Substitutions in a nanobody modelled against a Pyrobaculum histidine kinase

Target, a Pyrobaculum histidine kinase or one domain of it: MNAGAIASKNVICIKPSASILDAAKLMAQRNIGFLIVSSDCKRDLAGVISERDIIRAIASGIQPSEPVDNIMTRKVVYVYKDTPVWEIARLMRKYNIRHILVMDNGQIFGVISIRDLLKESDVIERLVEYAEERIDEISAHD

Starting binder, a nanobody (VHH) of 114 residues: QVQLQESGGGLVQAGGSLRLSCAASGSLSGIYFMGWYRQAPGKQREFVAISGDRFTNYAGSVKGRFTISRDNAKNTVYLQMNSLEPEDTAVYYCNVDILDGDYWGQGTQVTVSA

Predicted structure:
Amino acid sequence: MNAGAIASKNVICIKPSASILDAAKLMAQRNIGFLIVSSDCKRDLAGVISERDIIRAIASGIQPSEPVDNIMTRKVVYVYKDTPVWEIARLMRKYNIRHILVMDNGQIFGVISIRDLLKESDVIERLVEYAEERIDEISAHD
Amino acid sequence: QVQLQESGGGLVQAGGSLRLSCAASGSLSGIYFMGWYRQAPGKQREFVAISGDRFTNYAGSVKGRFTISRDNAKNTVYLQMNSLEPEDTAVYYCNVDILDGDYWGQGTQVTVSA
């Protein structure tokens, strides 16, 4: 099971010049917590912006009228279509992120949420297998 | 364990250029990102540039003036800094991310005189 098979292709972008308020409104309107910052929503990946980024900016006194370019996360973690789901899970843990971008041939392909990972049968099956191995080690001497 | 060796800092006049380099060695497995951050006196460390496998990104204040590149065979990342301004004065830190670790250099001083 790989990123290409589970990624949502309904990618939602915002331009770097859009205001932080515009980003917050778009997140609220679409009921999402993560936007790709891109001028063309295809090849021009400038960054990503999350609800956490907006909250941090407000807490730091940054005005909602300022552009998202000023507060976006520029260290964009991404994977390719053939990246296996266990590597995606490890990256989410390492970077403390709930969404990961999928790129294909230099273009924005899709987004994977942690919820998408939890729906996959391979991930669930491995967790069950892991738990069963650990349960067999629990002795009856208690 | 990963070791980072930074070089290329120094003193330069405004409008000048410098090239920083950072060589990574040790147990290098699956490098995801190599990059540069900087810290001016009395300020927080800020992002400058980052290079992933097929992706580069820059802070807005340096875009068009700075260029990040990497040599994967040598596990070395470079920062070409052109059109330097006094505001670029800072300690520049190399950062290397691998799957199981996040490593930082000791820093190299860049000073841009007016």
């Amino acid at each position: 099971m790989n990123a290409g098979a589970i990624a949502s292709k309904n990618v939602i972008c915002i331009k770097p010049s859009a205001s932080i308020l515009d980003a917050a409104k778009l997140m609220a309107q679409r009921n999402i917590g993560f936007l790709i910052v891109s001028s063309d929503c295809k090849r021009d990946l400038a960054g990503v912006i999350s609800e956490r980024d907006i909250i941090r900016a407000i807490a730091s006194g940054i005005q909602p009228s300022e552009p998202v370019d000023n507060i976006m996360t520029r260290k964009v973690v991404y994977v390719y279509k053939d990246t296996p789901v266990w590597e995606i899970a490890r990256l989410m843990r390492k970077y403390n992120i709930r969404h990961i971008l999928v790129m294909d041939n230099g273009q924005i392909f899709g987004v994977i949420s942690i919820r998408d990972l939890l729906k996959e049968s391979d991930v669930i099956e491995r967790l069950v297998e892991y738990a069963e191995e650990r349960i067999d080690e629990i002795s009856a001497h208690d | 364990q990963v070791q980072l060796q930074e070089s290329g800092g120094g003193l330069v006049q405004a409008g000048g250029s410098l090239r920083l380099s950072c060589a990574a060695s040790g147990s290098l497995s699956g490098i995801y990102f190599m990059g540069w951050y900087r810290q001016a006196p009395g300020k927080q460390r800020e992002f400058v540039a980052i290079s992933g496998d097929r992706f580069t990104n820059y802070a807005g204040s340096v875009k068009g003036r700075f260029t990040i590149s990497r040599d994967n065979a040598k596990n070395t990342v470079y920062l070409q800094m052109n059109s330097l301004e006094p505001e670029d004065t800072a300690v520049y830190y190399c950062n290397v991310d691998i799957l199981d670790g996040d490593y930082w250099g000791q820093g190299t001083q860049v000073t841009v005189s007016a």

Residues are numbered sequentially along each chain, without an antibody numbering scheme. All complexes described here are computed models, and the binding outcomes drawn from them are predictions rather than measurements.

The site on the target comprises a loop stretch from R74 to Y80, nearby L45 and A46, and a helical surface bearing E87, R90, L91, K94 and Y95. It mixes aromatic and aliphatic side chains with several positive charges. In the starting complex, the binder's CDR2 lies along the loop stretch, CDR3 mainly meets the helix, and CDR1 touches both. Each design makes one substitution in the working design, the best binder so far, and is compared with it.

1. R54->V alters CDR2, where the backbone of the binder's R54 forms a hydrogen bond to target Y78. In the prediction, the substitution appears inconsequential for binding. Valine packs against target Y78, Y80 and M103, while the hydrogen bond is no longer seen. The gain and loss may roughly cancel. The starting sequence remains the working design.

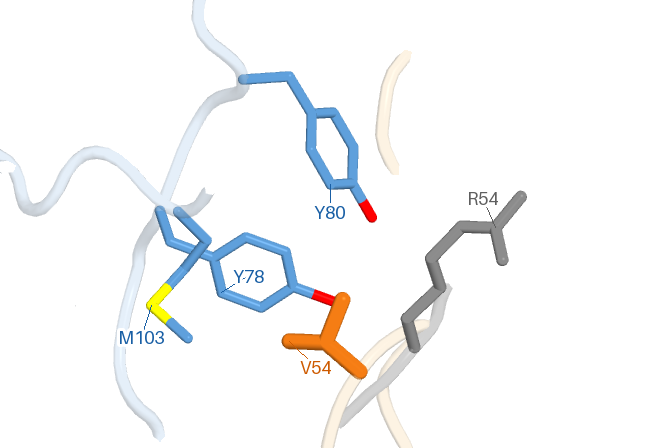
R54->V beside target Y78, Y80 and M103, with the old side chain in gray, the new one in orange and target residues in blue. Dashes in these pictures mark polar contacts in a single prediction; the discussion ignores those that don't recur across predictions.

2. I98->N replaces a CDR3 residue whose backbone is hydrogen-bonded to target K94. The substitution is predicted to be strongly affinity-reducing and is not kept. The variant has no reliable placement on the target. Asparagine could offer the same backbone bond, so the contacts do not explain the loss, although the hydrophobic isoleucine may help hold the loop in shape.

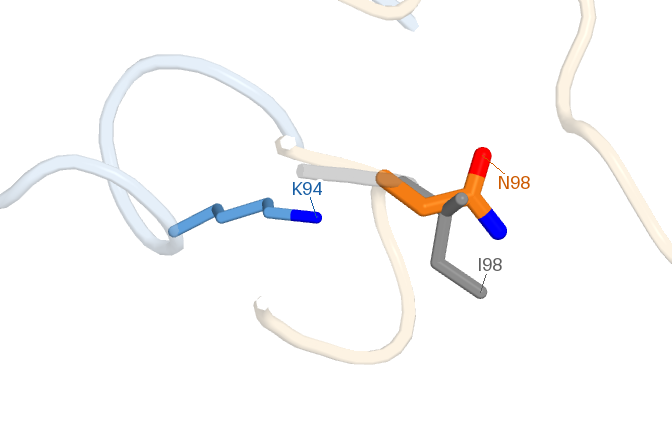
I98->N with target K94.

3. L28->I exchanges one isomer for another at a CDR1 position with no persistent target contact. With this substitution in place, the binder is expected to bind more loosely, and L28 stays. The complex can no longer be modelled with confidence. Branching closer to the backbone might disturb CDR1, but no contact accounts for the result.

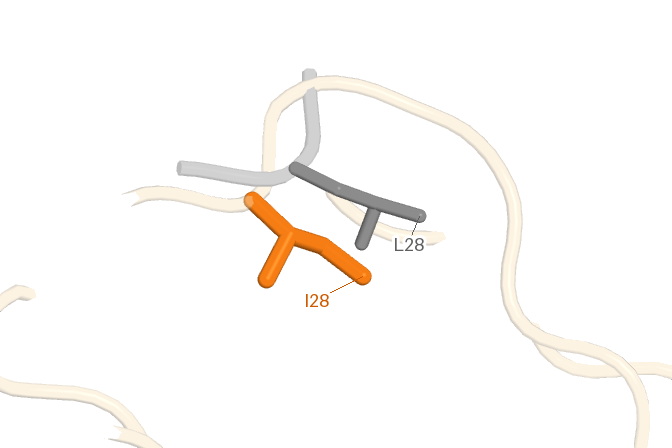
L28->I, with the variant laid onto the earlier design's pose and no target residue close enough to be drawn.

4. F55->R changes a CDR2 ring that rests on target L45, V76 and Y78. The variant is expected to fall short of the working design in binding and is set aside. Its position on the target is uncertain. Those target residues form a largely nonpolar patch, which probably suits a phenyl ring better than a flexible, charged side chain.

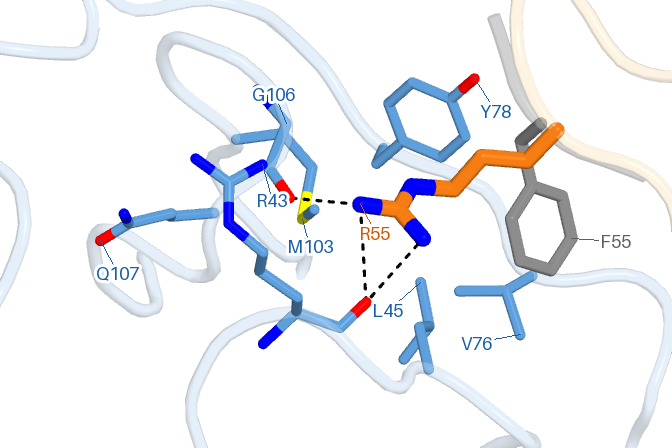
F55->R among target residues including L45, V76 and Y78.

5. F33->G removes the CDR1 side chain that packs against target K75, V76, V77 and Y95. The model indicates a greatly weakened interface, so F33 is retained. No dependable binding arrangement emerges. The ring spans the target's loop and helix, and glycine probably leaves a gap between them while also making CDR1 more flexible.

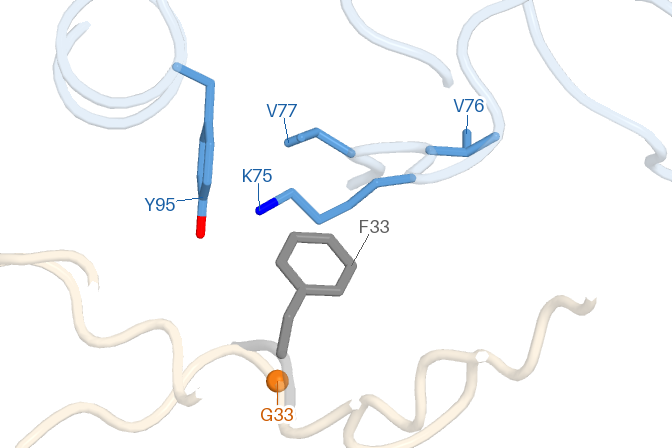
F33->G with target K75, V76, V77 and Y95.

6. D97->W replaces a CDR3 aspartate that forms a salt bridge with target K75 and both hydrogen-bonds to and packs against Y95. The variant is predicted to bind far more loosely than the working design and is dropped. It cannot be placed with confidence. Tryptophan lacks the negative charge that complements the lysine, and its bulk may add to the cost.

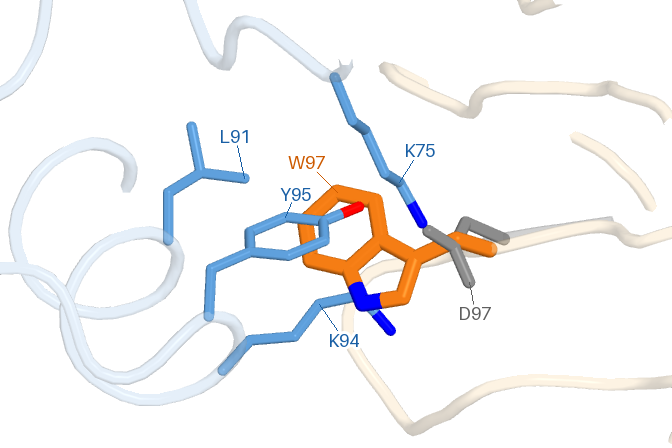
D97->W, with the variant laid onto the earlier design's pose, near target K75, L91, K94 and Y95.

7. G101->A adds a methyl group in CDR3, where the glycine backbone hydrogen-bonds to target K94. In the model, the substitution appears highly detrimental to binding, and glycine is kept. The variant lacks a well-defined binding position. Glycine reaches backbone angles that are unfavorable for other residues, and the CDR3 turn may depend on that freedom.

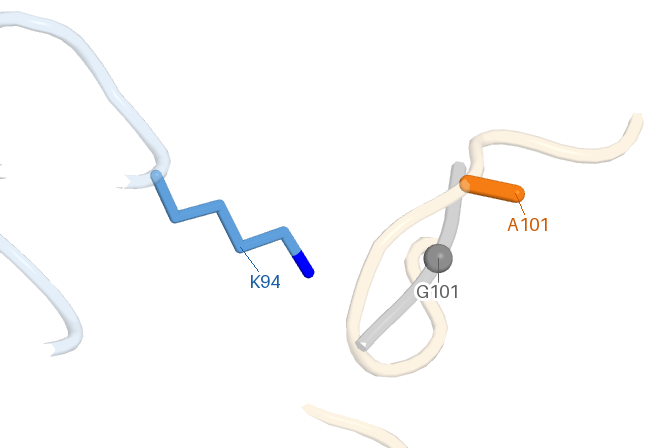
G101->A with target K94.

8. D102->Y changes the next CDR3 residue, which has no lasting contact with the target. The computed effect is strongly affinity-reducing, and the working design is unchanged. No trustworthy complex is obtained, and direct contacts offer no explanation. The aspartate may support the loop's conformation or contribute negative charge near a lysine-bearing surface.

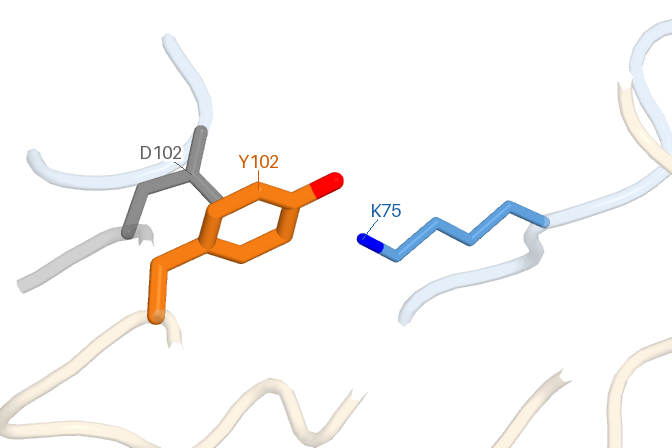
D102->Y near target K75.

9. G52->K introduces a long side chain in CDR2, where the glycine only grazes target Y78. With lysine here, the binder is predicted to bind more tightly, and this variant becomes the working design. K52 packs against Y78 and hydrogen-bonds to it through its own backbone, while the binder's D97 stops packing against target Y95. The benefit probably comes from laying the lysine's methylene chain on the ring and seating the backbone, since no salt bridge appears.

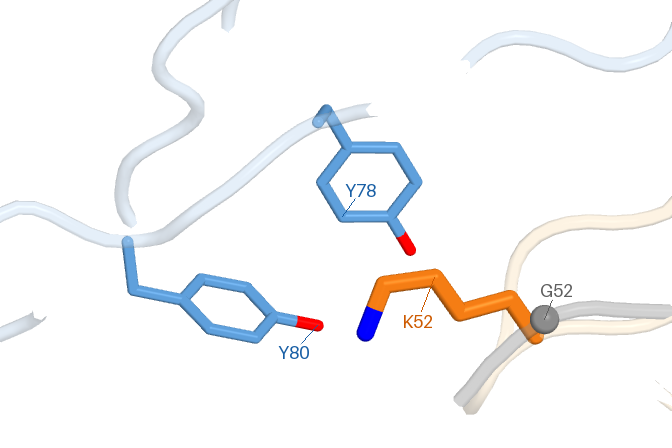
G52->K beside target Y78 and Y80.

10. I31->Y places an aromatic residue at a CDR1 position where isoleucine makes no consistent target contact. The variant is expected to surpass the working design by a wide margin and replaces it, so both K52 and Y31 are carried forward. Y31 hydrogen-bonds to the backbone of target Y78 and packs against Y78 and L91. The binder's Y32 gives up its packing on L91, while D97 gains a salt bridge with target K94 and packs against Y95 again. Tyrosine seems to have the reach to join loop and helix, with a hydroxyl suited to the exposed backbone.

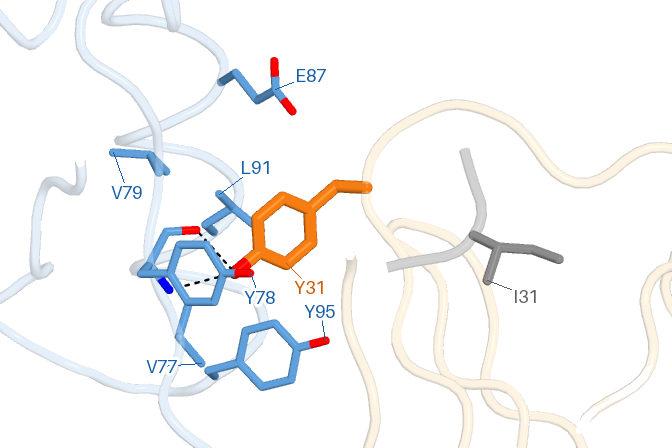
I31->Y, with the old binder laid onto the new pose, among target residues including Y78, E87, L91 and Y95.

11. D53->L replaces a CDR2 aspartate that hydrogen-bonds to target Y80 and packs against it. The model points to a much weaker interface, and D53 stays. Leucine still packs against Y80, and the binder's D97 adds packing on target K75, but the hydrogen bond is gone. Nonpolar contact alone seems a poor replacement for an acceptor facing the tyrosine hydroxyl.

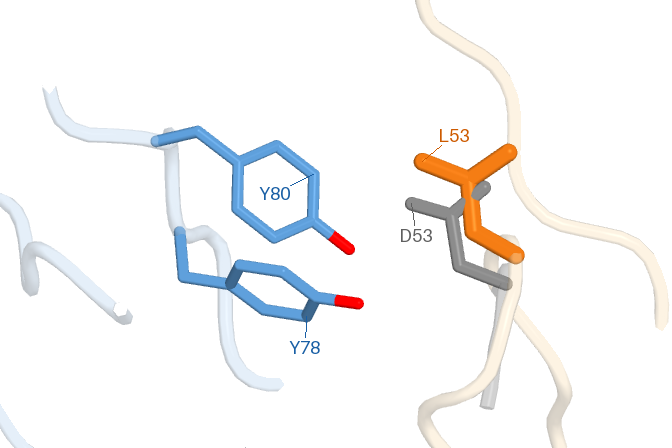
D53->L with target Y78 and Y80.

12. Y31->L substitutes the CDR1 tyrosine that bonds to the backbone of target Y78 and packs against Y78 and L91. Predicted binding is far looser than that of the working design, which keeps Y31. Leucine makes no stable target contact. The binder's Y32 returns to L91, and D97 loses its salt bridge with target K94 and its packing on Y95. This largely reverses the changes seen in design 10, suggesting that hydrophobicity is insufficient without tyrosine's length, ring and hydroxyl.

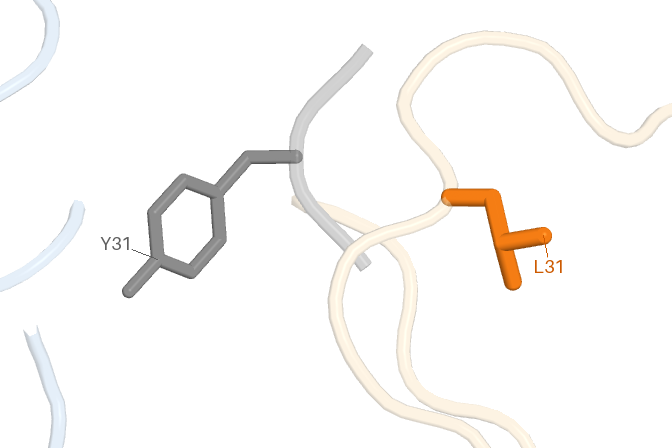
Y31->L, with the old binder laid onto the new pose and no target residue close enough to be drawn.

13. Y31->G removes the same side chain, which touches target Y78 and L91, altogether. The substitution appears detrimental to binding in the model and is not adopted. Glycine makes no sustained contact, and the binder's F33 no longer packs against target Y95. Isoleucine, leucine and glycine thus all fail to engage the surface that tyrosine reaches. The contacts do not clearly show why glycine costs less than leucine.

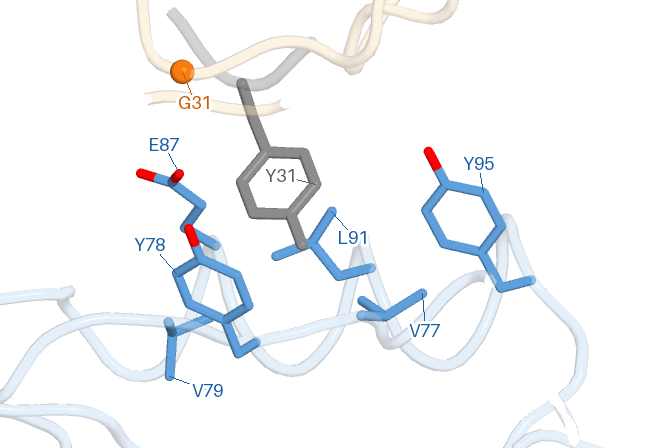
Y31->G among target residues including Y78, L91 and Y95.

14. R54->K keeps the positive charge at a CDR2 position that, in the current working design, only brushes target N105 and G106. The substitution is predicted to be affinity-neutral, and R54 remains. Lysine has no regular contact with the target. The arginine's marginal contacts probably contribute too little for their loss to matter.

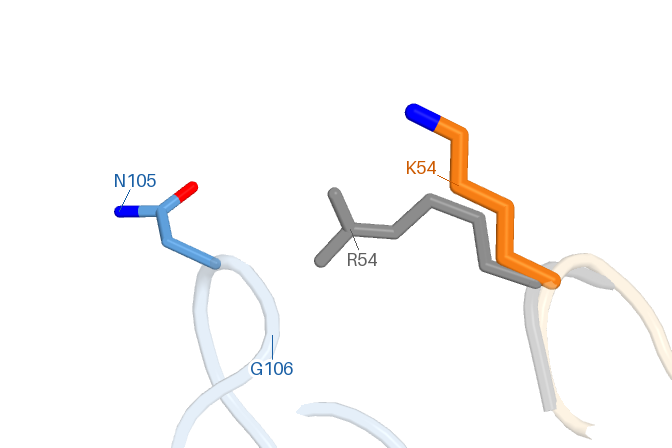
R54->K near target N105 and G106.

15. F33->L shortens the CDR1 side chain that now lies against target K75, V77 and Y95. With leucine here, the binder is expected to bind much more loosely, so phenylalanine is kept. L33 makes only glancing contact with K75 and Y95, and the binder's Y31 loses its packing on target Y78. A new hydrogen bond from framework Y37 to target K75 does not make up the difference. Together with design 5, this suggests that the position needs a broad, flat ring to fill the space.

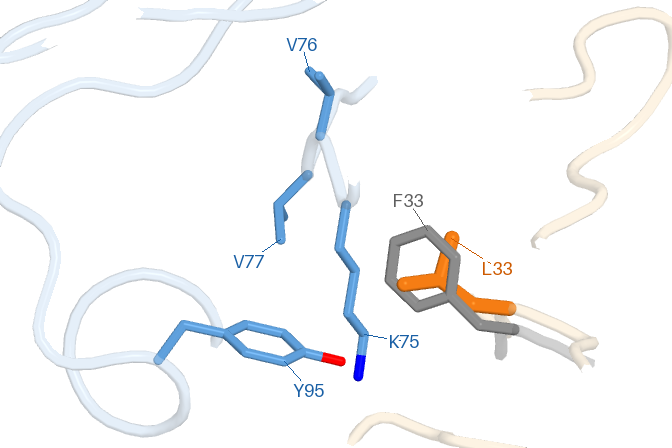
F33->L with target K75, V76, V77 and Y95.

16. A59->E adds a negative charge in CDR2, where alanine lies at the limit of contact with target R74. The variant is expected to roughly equal the working design in binding and is not carried forward. Glutamate likewise only skims R74 and forms no salt bridge. An opposite charge nearby seems to offer little at this edge of the interface unless the two groups actually pair.

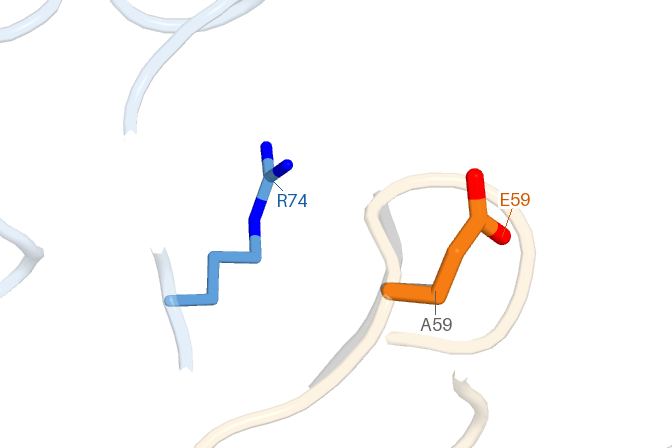
A59->E near target R74.

17. R54->L puts a hydrophobic residue in place of the CDR2 arginine that lightly touches target N105 and G106. The model suggests that the interface stays essentially intact, and the working design is unchanged. Leucine makes no persistent target contact. Valine, lysine and leucine all give about the same predicted binding as arginine, so this side chain probably contributes little.

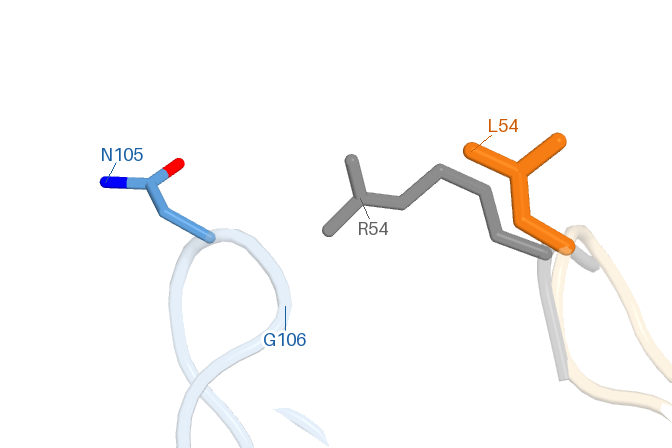
R54->L near target N105 and G106.

18. D97->S replaces the CDR3 aspartate that now forms salt bridges with target K75 and K94, besides hydrogen-bonding to and packing against Y95. The variant is predicted to bind far more loosely than the working design and is not retained. No confident arrangement of the complex is found. Serine is small and can form hydrogen bonds, yet it fares poorly, as the bulky tryptophan does in design 6. The likeliest shared cause is loss of the carboxylate.

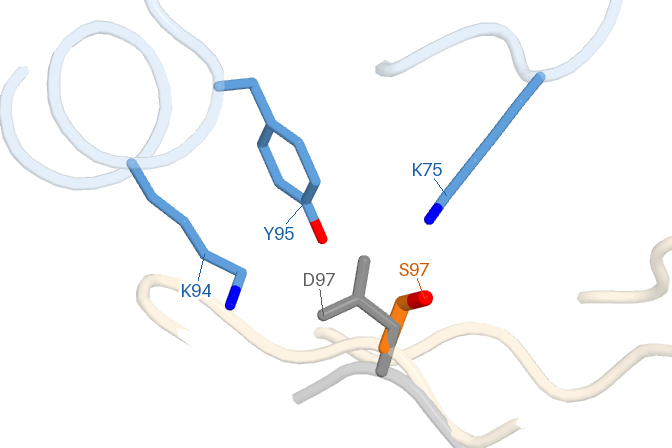
D97->S, with the variant laid onto the earlier design's pose, near target K75, K94 and Y95.

The best design overall is I31->Y/G52->K, reached in design 10. It is predicted to bind far better than the starting nanobody, and its interface is modelled with confidence.

Final binder: QVQLQESGGGLVQAGGSLRLSCAASGSLSGYYFMGWYRQAPGKQREFVAISKDRFTNYAGSVKGRFTISRDNAKNTVYLQMNSLEPEDTAVYYCNVDILDGDYWGQGTQVTVSA

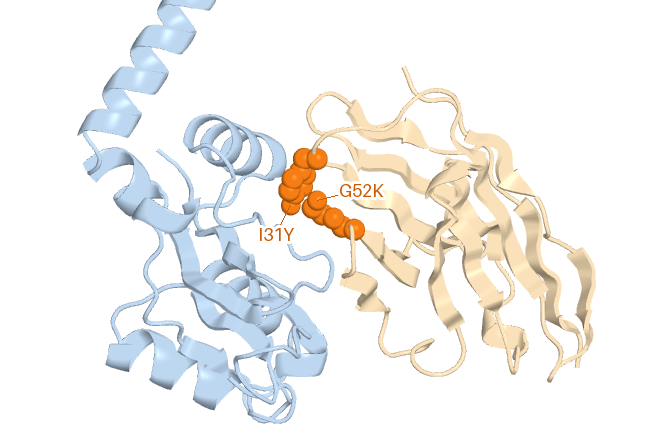
The whole final complex, with the target in pale blue, the binder in pale orange and the side chains changed by I31->Y/G52->K as orange spheres.

For this target, the predictions favor aromatic side chains on the nonpolar parts of the site. On the binder, these are a tyrosine at 31 that reaches target Y78 and L91, a phenylalanine at 33 against K75, V77 and Y95, and a phenylalanine at 55 over L45, V76 and Y78. Lysine is preferred to glycine at binder position 52, apparently for its fit along target Y78. Aspartate is favored at 97, where it meets target K75, K94 and Y95, and at 53, where it hydrogen-bonds to Y80. The binder's F47, I50, N57 and Y58 around target R74 and K75, and L99 against R90 and L91, complete the modelled interface but are untested by substitution.

The predictions argue against shrinking the rings at binder positions 31 and 33, placing arginine at 55, or removing the carboxylate at 53 or 97. They also favor leaving the binder's L28, I98, G101 and D102 in place, even though these side chains show little direct contact with the target. Positions 54 and 59 tolerate the substitutions tried, with no predicted gain in binding.